Student: The target is a bacterial isochorismatase: MPKRALVVVDMVKDFVLDDGKLTCGKPAQAIIPFIVDKVRQFQATGDLVVFAMDNHREDDPEFTTNGGPFPPHCIAGTEGAELVDELEALVRPDDLRTMKLPKQRYSAFYNTGLEHILKQAGIEELHVVGVCTHICVQQTVADAWYRQIPTVVYREGVASFDEATHEQGLRYMRDVLAAKIV

The starting minibinder is: MEEILEKFREILKSIFDDEEKIEENFELVKRIAKRVVENLDMSVEELVVIIYQLFMRLNEKMAEGEIKNEEDIDEFIDDAVELVLEAKENR

Here is the predicted structure of the unmutated complex.
């Protein structure tokens, strides 16, 4: 079997909970059970699990308060930047193959060291779940594509604000970014 | 062990732009790597993942104020390594 890593993109409170600062709402909440099950499967086989988590300083240029496109969200040290409780419960102190990866931009690869970690761990296949299908998930898959990392996206494990953008993101990742959609 | 440390120089350069920050964090990586390599019998590939994970967890704890000095750093690393050894023994 290929050596695998699971990247769980942005399942943090500000993107998932009803009162989150930039929430995908119910679609994001609905994929939590699938993601929990998938994480447990990867942990049971000893495979790498990475929780990629938006983590911004207050002066981030991405924020509307600083001229960017999005309201302040996922600010470091706040509850909004924390994993949803169901996934936090899966981060065990004795499982060093399950890690948190703070990121400041859409792609989990951008200035995080993820590319080097995957290469050094001998990862042959990247598996992706999380939010949002057409933003951070898609950009993470694009970066995997540029690096020639075979990538699997779980349609039941990704979500966006609405169905149309979700389906468009899936088609784009399949047809343009060479991802396998399962 | 020089192999592992060279890999981490590249990782830190991909994360940080500031040479002073790179060197500060590299010293922390060396401290982690020494204890991990000495106590865990694992492949280079596995050790890199573990060292990176501990590096990130340690930085998180330092930012939260839970780790304040070098003795706290050593205790954190040793506790984490012991948990891994216990988990392997129980499996």
């Amino acid at each position: 079997m290929p050596k695998r890593a699971l990247v769980v993109v942005d399942m943090v409170k500000d993107f998932v909970l009803d009162d989150g600062k930039l929430t995908c709402g119910k679609p994001a909440q609905a994929i939590i059970p699938f993601i929990v099950d998938k994480v447990r499967q990867f942990q049971a086989t000893g495979d790498l699990v990475v929780f990629a988590m938006d983590n911004h300083r207050e002066d981030d240029p991405e924020f509307t308060t600083n001229g960017g496109p999005f309201p302040p969200h996922c600010i470091a040290g706040t509850e909004g930047a924390e994993l949803v409780d169901e996934l936090e419960a899966l981060v065990r102190p004795d499982d060093l193959r399950t890690m948190k990866l703070p990121k400041q931009r859409y792609s989990a690869f951008y200035n995080t060291g993820l590319e080097h970690i995957l290469k050094q761990a001998g990862i042959e296949e990247l598996h992706v779940v999380g939010v949002c299908t057409h933003i951070c998930v898609q950009q993470t898959v694009a970066d995997a594509w540029y690096r020639q990392i075979p990538t699997v996206v779980y349609r039941e494990g990704v979500a966006s604000f609405d169905e149309a953008t979700h389906e468009q993101g899936l088609r784009y990742m399949r047809d343009v970014l060479a991802a396998k959609i399962v | 062990m020089e192999e592992i440390l060279e890999k981490f120089r590249e990782i830190l350069k991909s994360i940080f732009d500031d040479e002073e920050k790179i060197e500060e964090n590299f010293e922390l990586v060396k401290r982690i790597a020494k204890r991990v390599v000495e106590n865990l019998d694992m492949s280079v590939e596995e050790l890199v993942v573990i060292i990176y994970q501990l590096f990130m967890r340690l930085n998180e704890k330092m930012a939260e104020g839970e780790i304040k000095n070098e003795e706290d750093i050593d205790e954190f690393i040793d506790d984490a390594v012991e948990l891994v050894l216990e988990a392997k023994e129980n499996r």

Tutor: All structures and binding effects here are model predictions, not experimental findings.

Student: Is Q53K, on the binder's third helix, worth pursuing?

Tutor: Yes, it is predicted to bind better and becomes the template. Q53 hydrogen-bonds to the backbone of target D95, L96 and T98. Lysine keeps the D95 and T98 bonds and lies against T98 and M99. Its positive charge may suit these backbone carbonyls.

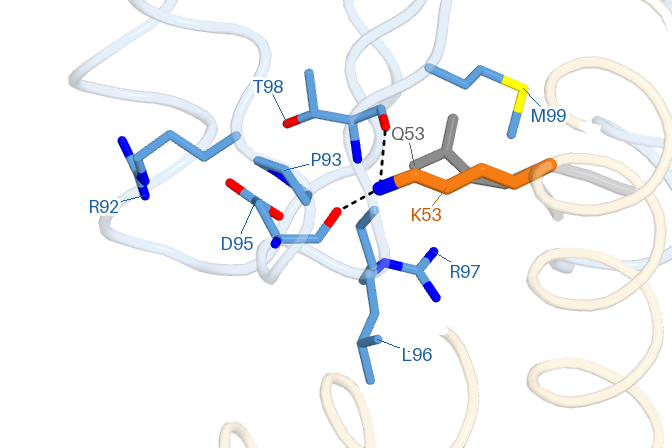
Q53K near target D95, T98 and M99, with the old side chain gray, the new one orange and target residues blue. In every panel, a dashed line is a polar contact in that particular model; some don't hold up in repeat predictions, and the text doesn't count them.

Student: M56L+A63V: good idea or bad?

Tutor: Good: predicted affinity rises, and both swaps carry forward. Position 56 shifts from target P102 to L101, a natural hydrophobic partner for leucine. V63 grazes target G77, which alanine did not steadily reach, and binder E60 gains a salt bridge to target K100. Neither swap can claim the gain alone.

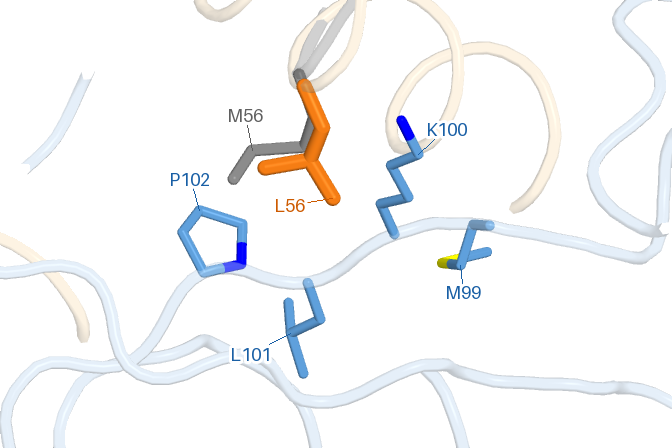
M56L beside target L101 and P102.

Student: Characterise the outcome of I15N+V49L.

Tutor: Greatly impaired binding is predicted. On the first helix, I15 rests on the target's N111–G113 loop. Asparagine bonds to the G113 backbone but offers less nonpolar surface, a possible cost. Position 49 moves from target A121 to I117, and binder Y52 switches its backbone bond from target T112 to G113.

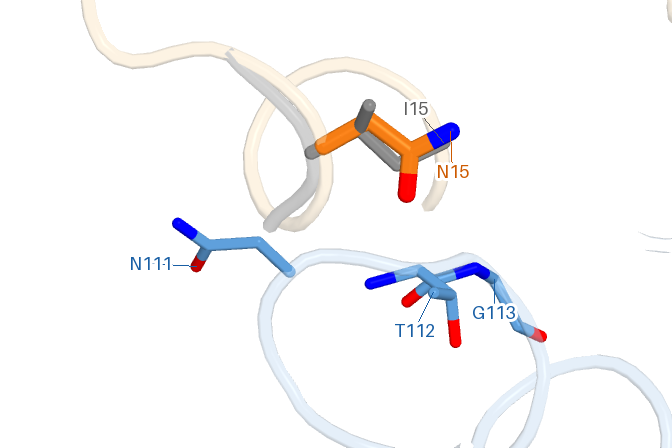
I15N at target N111, T112 and G113.

Student: If the template acquires V49L+L83I, which way does binding move?

Tutor: Upward, the model says, making this the new template. L49 now leaves target A121 for L96 and R97. On the fourth helix, I83 settles against target P93 and D94, which leucine only brushed. Binder E45 gains salt bridges to target K3 and R97, though E60 loses its own. Leucine is evidently acceptable at 49, which casts suspicion on I15N in the previous mutant.

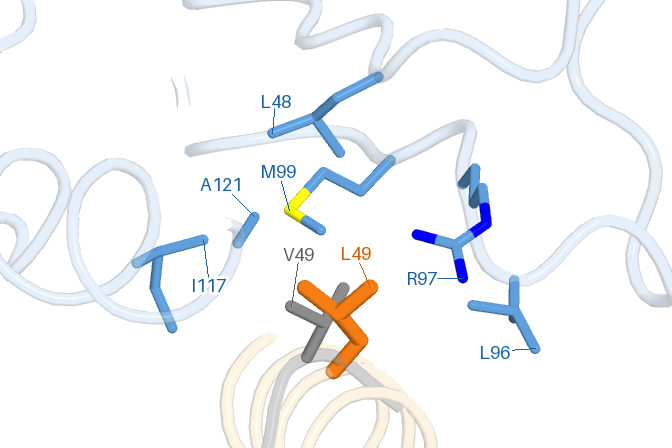
V49L among target L96, R97 and A121.

Student: Does I15Y+E46R weaken or strengthen binding?

Tutor: It weakens predicted binding sharply, and the model cannot place the binder reliably. Binder E46 had paired with target R97, so arginine there could repel it. Tyrosine might also crowd the target loop beside position 15.

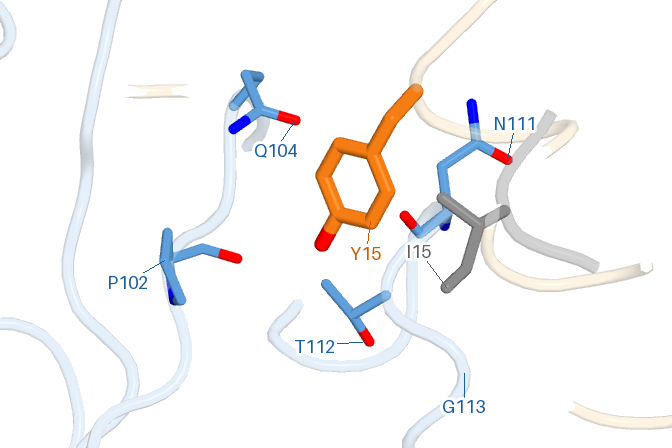
I15Y, laid onto the earlier design's pose, near target N111, T112 and G113.

Student: How does Y52A bind compared with the template?

Tutor: More weakly, by prediction. Y52 lies against target M99, L101 and I117 and hydrogen-bonds to the T112 backbone. Alanine holds none of these. As a lone swap, it suggests that this hydrophobic patch rewards a large ring with a polar tip.

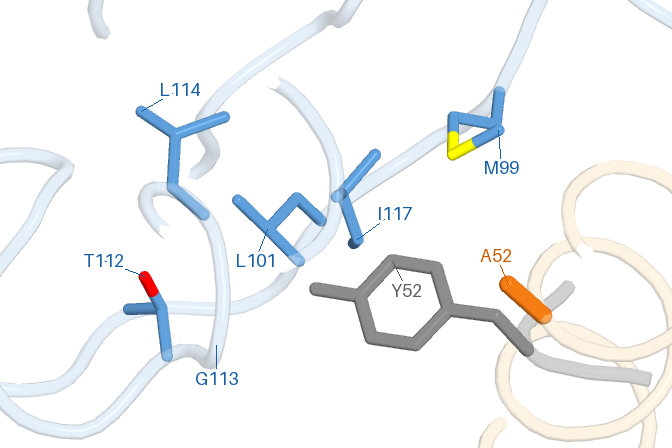
Y52A facing target M99, L101, T112 and I117.

Student: Is E10L+K53W worth pursuing?

Tutor: No, it is expected to bind worse. Position 10 only skims target H116 either way, and tryptophan keeps lysine's partners, so those contacts explain little. However, the charge at 53 is gone, and binder E45 loses both salt bridges.

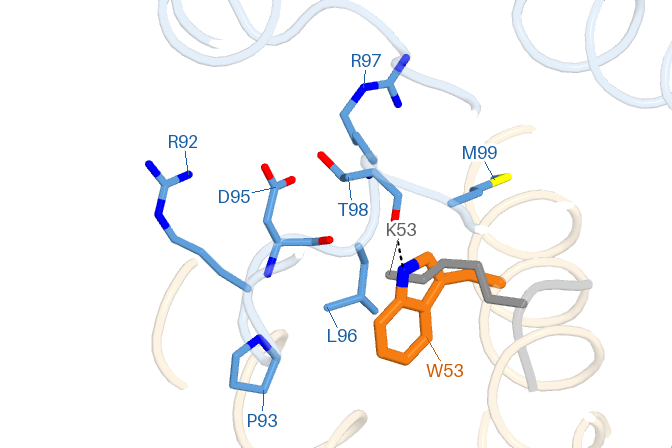
K53W beside target D95, L96, T98 and M99.

Student: Good idea or bad: L49F+I83M?

Tutor: Bad; computed binding drops steeply. F49 gives up target L96 but keeps R97 and reaches the target's L48, M99, I117 and A121. M83 holds target P93 but loses D94. Touching more residues need not mean fitting better, and the ring may be too bulky here.

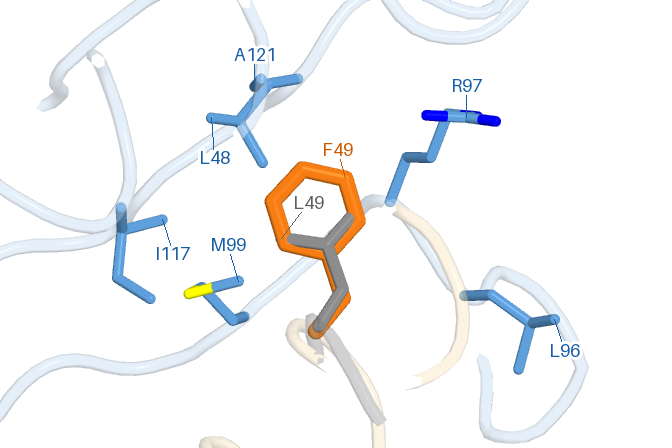
L49F among target L48, R97, M99, I117 and A121.

Student: What is the outcome of L49R alone?

Tutor: Severely impaired binding in the prediction, with no trustworthy bound arrangement. Leucine sat against target L96 and R97. Arginine would presumably push a positive charge into largely nonpolar surroundings, next to another arginine.

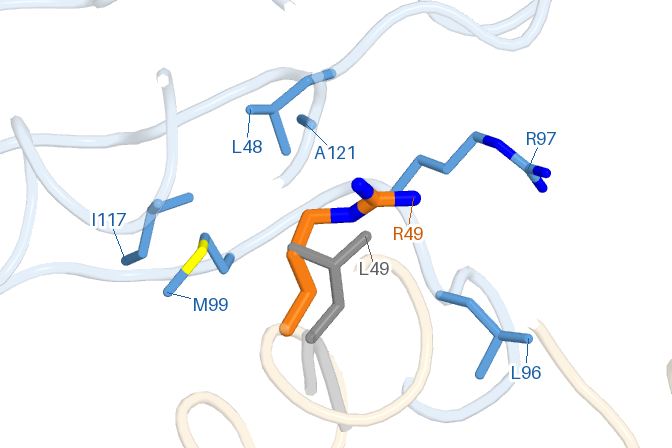
L49R near target L96 and R97.

Student: Suppose the template takes E45Y+K53I. Where does binding go?

Tutor: Far downward, the model expects. Y45 rests on target Q120, without glutamate's salt bridges to K3 and R97. I53 touches target L96 and M99, but its side chain cannot hydrogen-bond to D95 and T98. Either polar loss could matter.

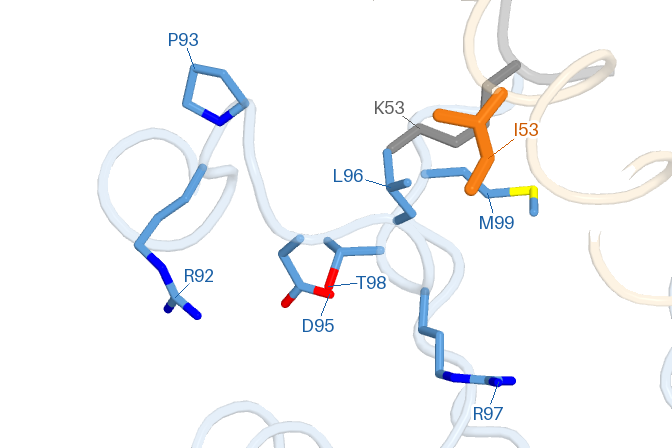
K53I beside target D95, L96, T98 and M99.

Student: Does I15L+I50L strengthen or weaken binding?

Tutor: It weakens it, according to the model. L50 meets target L96 just as isoleucine did, but L15 keeps only target T112, losing N111 and G113. Reduced coverage of that loop is the likelier cause.

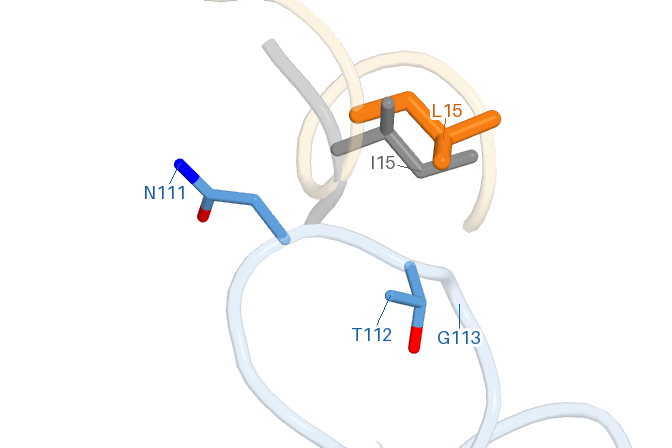
I15L at target N111, T112 and G113.

Student: How does E10F+E45D compare with the template?

Tutor: It is predicted to bind less tightly. F10 still only grazes target H116. D45 hydrogen-bonds to target Q120 but loses both salt bridges. Aspartate keeps the charge yet is one carbon shorter, so reach probably matters too.

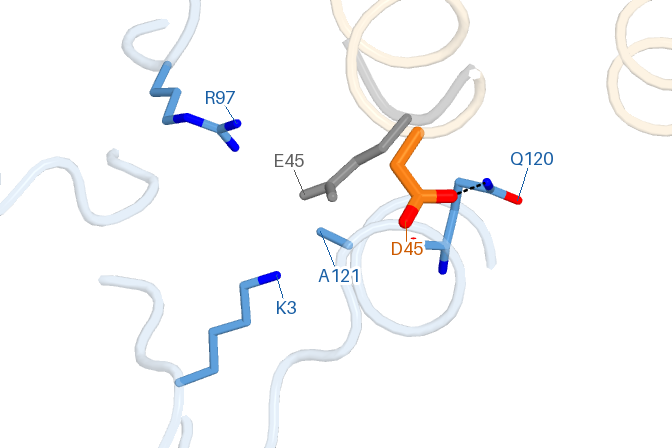
E45D near target K3, R97 and Q120.

Student: Is S14K+L56R worth pursuing?

Tutor: No, predicted binding is far worse, and the placement is uncertain. S14 lightly touched target N111, G113 and H116, while L56 lay on target L101 and P102. Long, charged side chains could crowd either site, and arginine seems a poor match for that nonpolar pair.

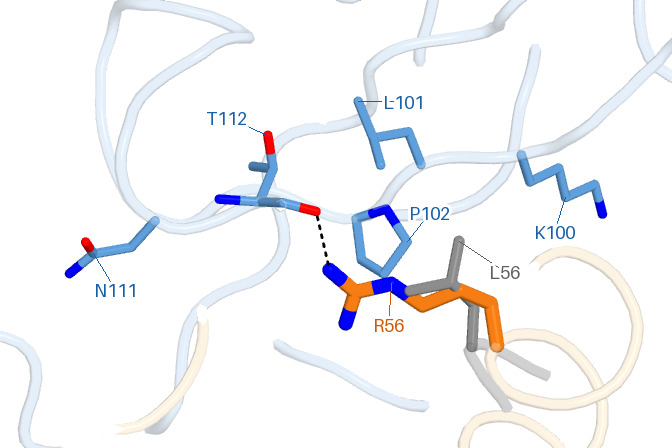
L56R near target L101 and P102.

Student: Is K7Y+R91K a good idea or a bad one?

Tutor: Neither, really. Predicted binding holds about steady, and the template stays. Position 7 trades a hydrogen bond to target Q120 for one to the H116 backbone, and lies against both. That may be an even exchange. Binder position 91 has no lasting contact before or after.

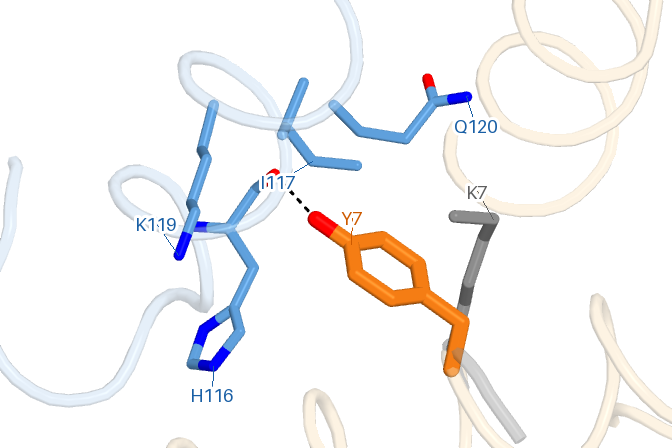
K7Y beside target H116 and Q120.

Student: Characterise the outcome of I15M+V84F.

Tutor: Improved binding is predicted, and both swaps join the template. Flexible methionine preserves isoleucine's contacts with target N111, T112 and G113. F84 spreads over target D94, D95 and L96, where V84 had no stable contact in the template. That added surface plausibly helps, though the swaps are not separated.

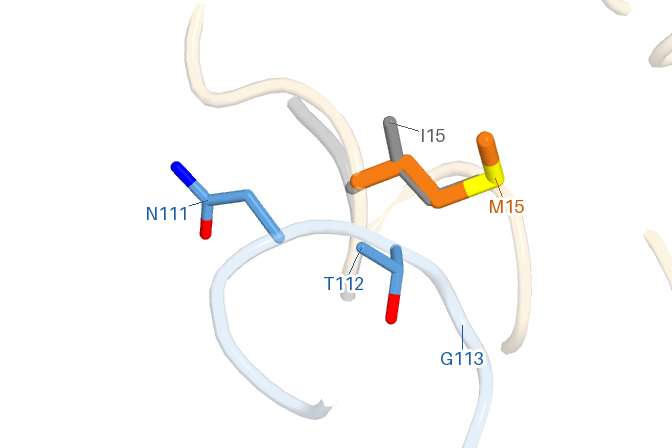
I15M at target N111, T112 and G113.

Student: With E45W+R57V, which way would binding move?

Tutor: Downward, in the model. W45 leans on target L96 and A121 but forfeits the salt bridges to K3 and R97, the probable cost. Position 57 has no persistent contact either way, though binder I83 loses target P93.

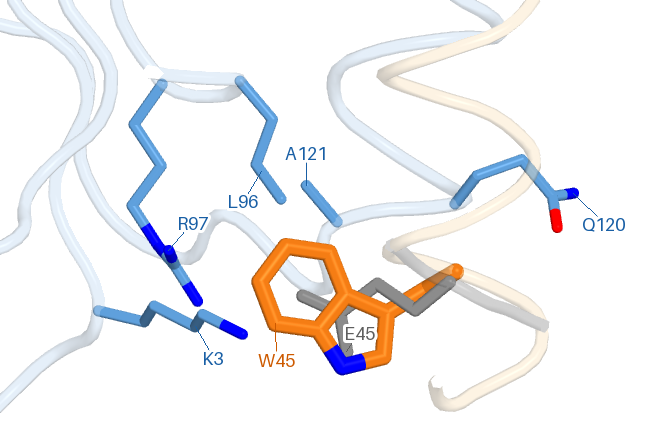
E45W near target K3, L96, R97 and A121.

Student: Which design is best overall?

Tutor: The one carrying I15M+V49L+Q53K+M56L+A63V+L83I+V84F. It is predicted to bind far better than the start, with a confidently modelled interface.

Its sequence is: MEEILEKFREILKSMFDDEEKIEENFELVKRIAKRVVENLDMSVEELVLIIYKLFLRLNEKMVEGEIKNEEDIDEFIDDAVEIFLEAKENR

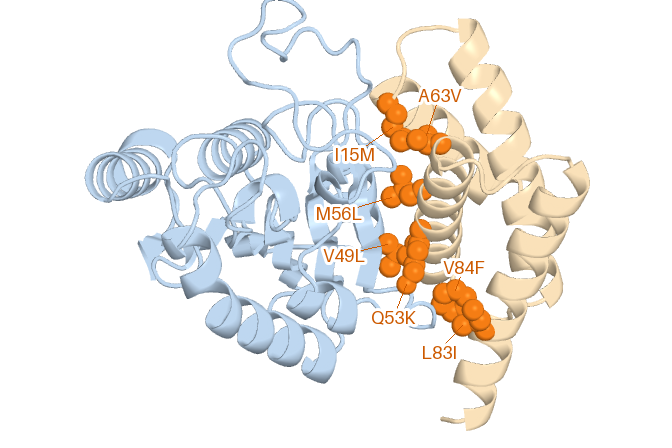
The final complex, with the target pale blue, the binder pale orange and side chains that differ from the start as orange spheres.

Student: What does this target want from a binder?

Tutor: The predictions favor a third helix that combines fitted hydrophobic residues with well-placed charges. Binder Y52 covers target M99, L101 and I117, K53 bonds to the backbone around target D95 and T98, and E45 and E46 meet target R97, with E45 also reaching K3. Medium-sized nonpolar residues at binder 49, 50 and 56 suit target L96 and L101. On the flanking helices, methionine or isoleucine at 15 covers the target's N111–G113 loop, while I83 and F84 cover its P93–L96 loop.

They disfavor alanine at binder 52 and arginine at 49. With less certainty, because the swaps came in pairs, they also argue against arginine at 46 or 56, phenylalanine at 49, a shorter or uncharged residue at 45, a hydrophobic one at 53, and asparagine, tyrosine or leucine at 15.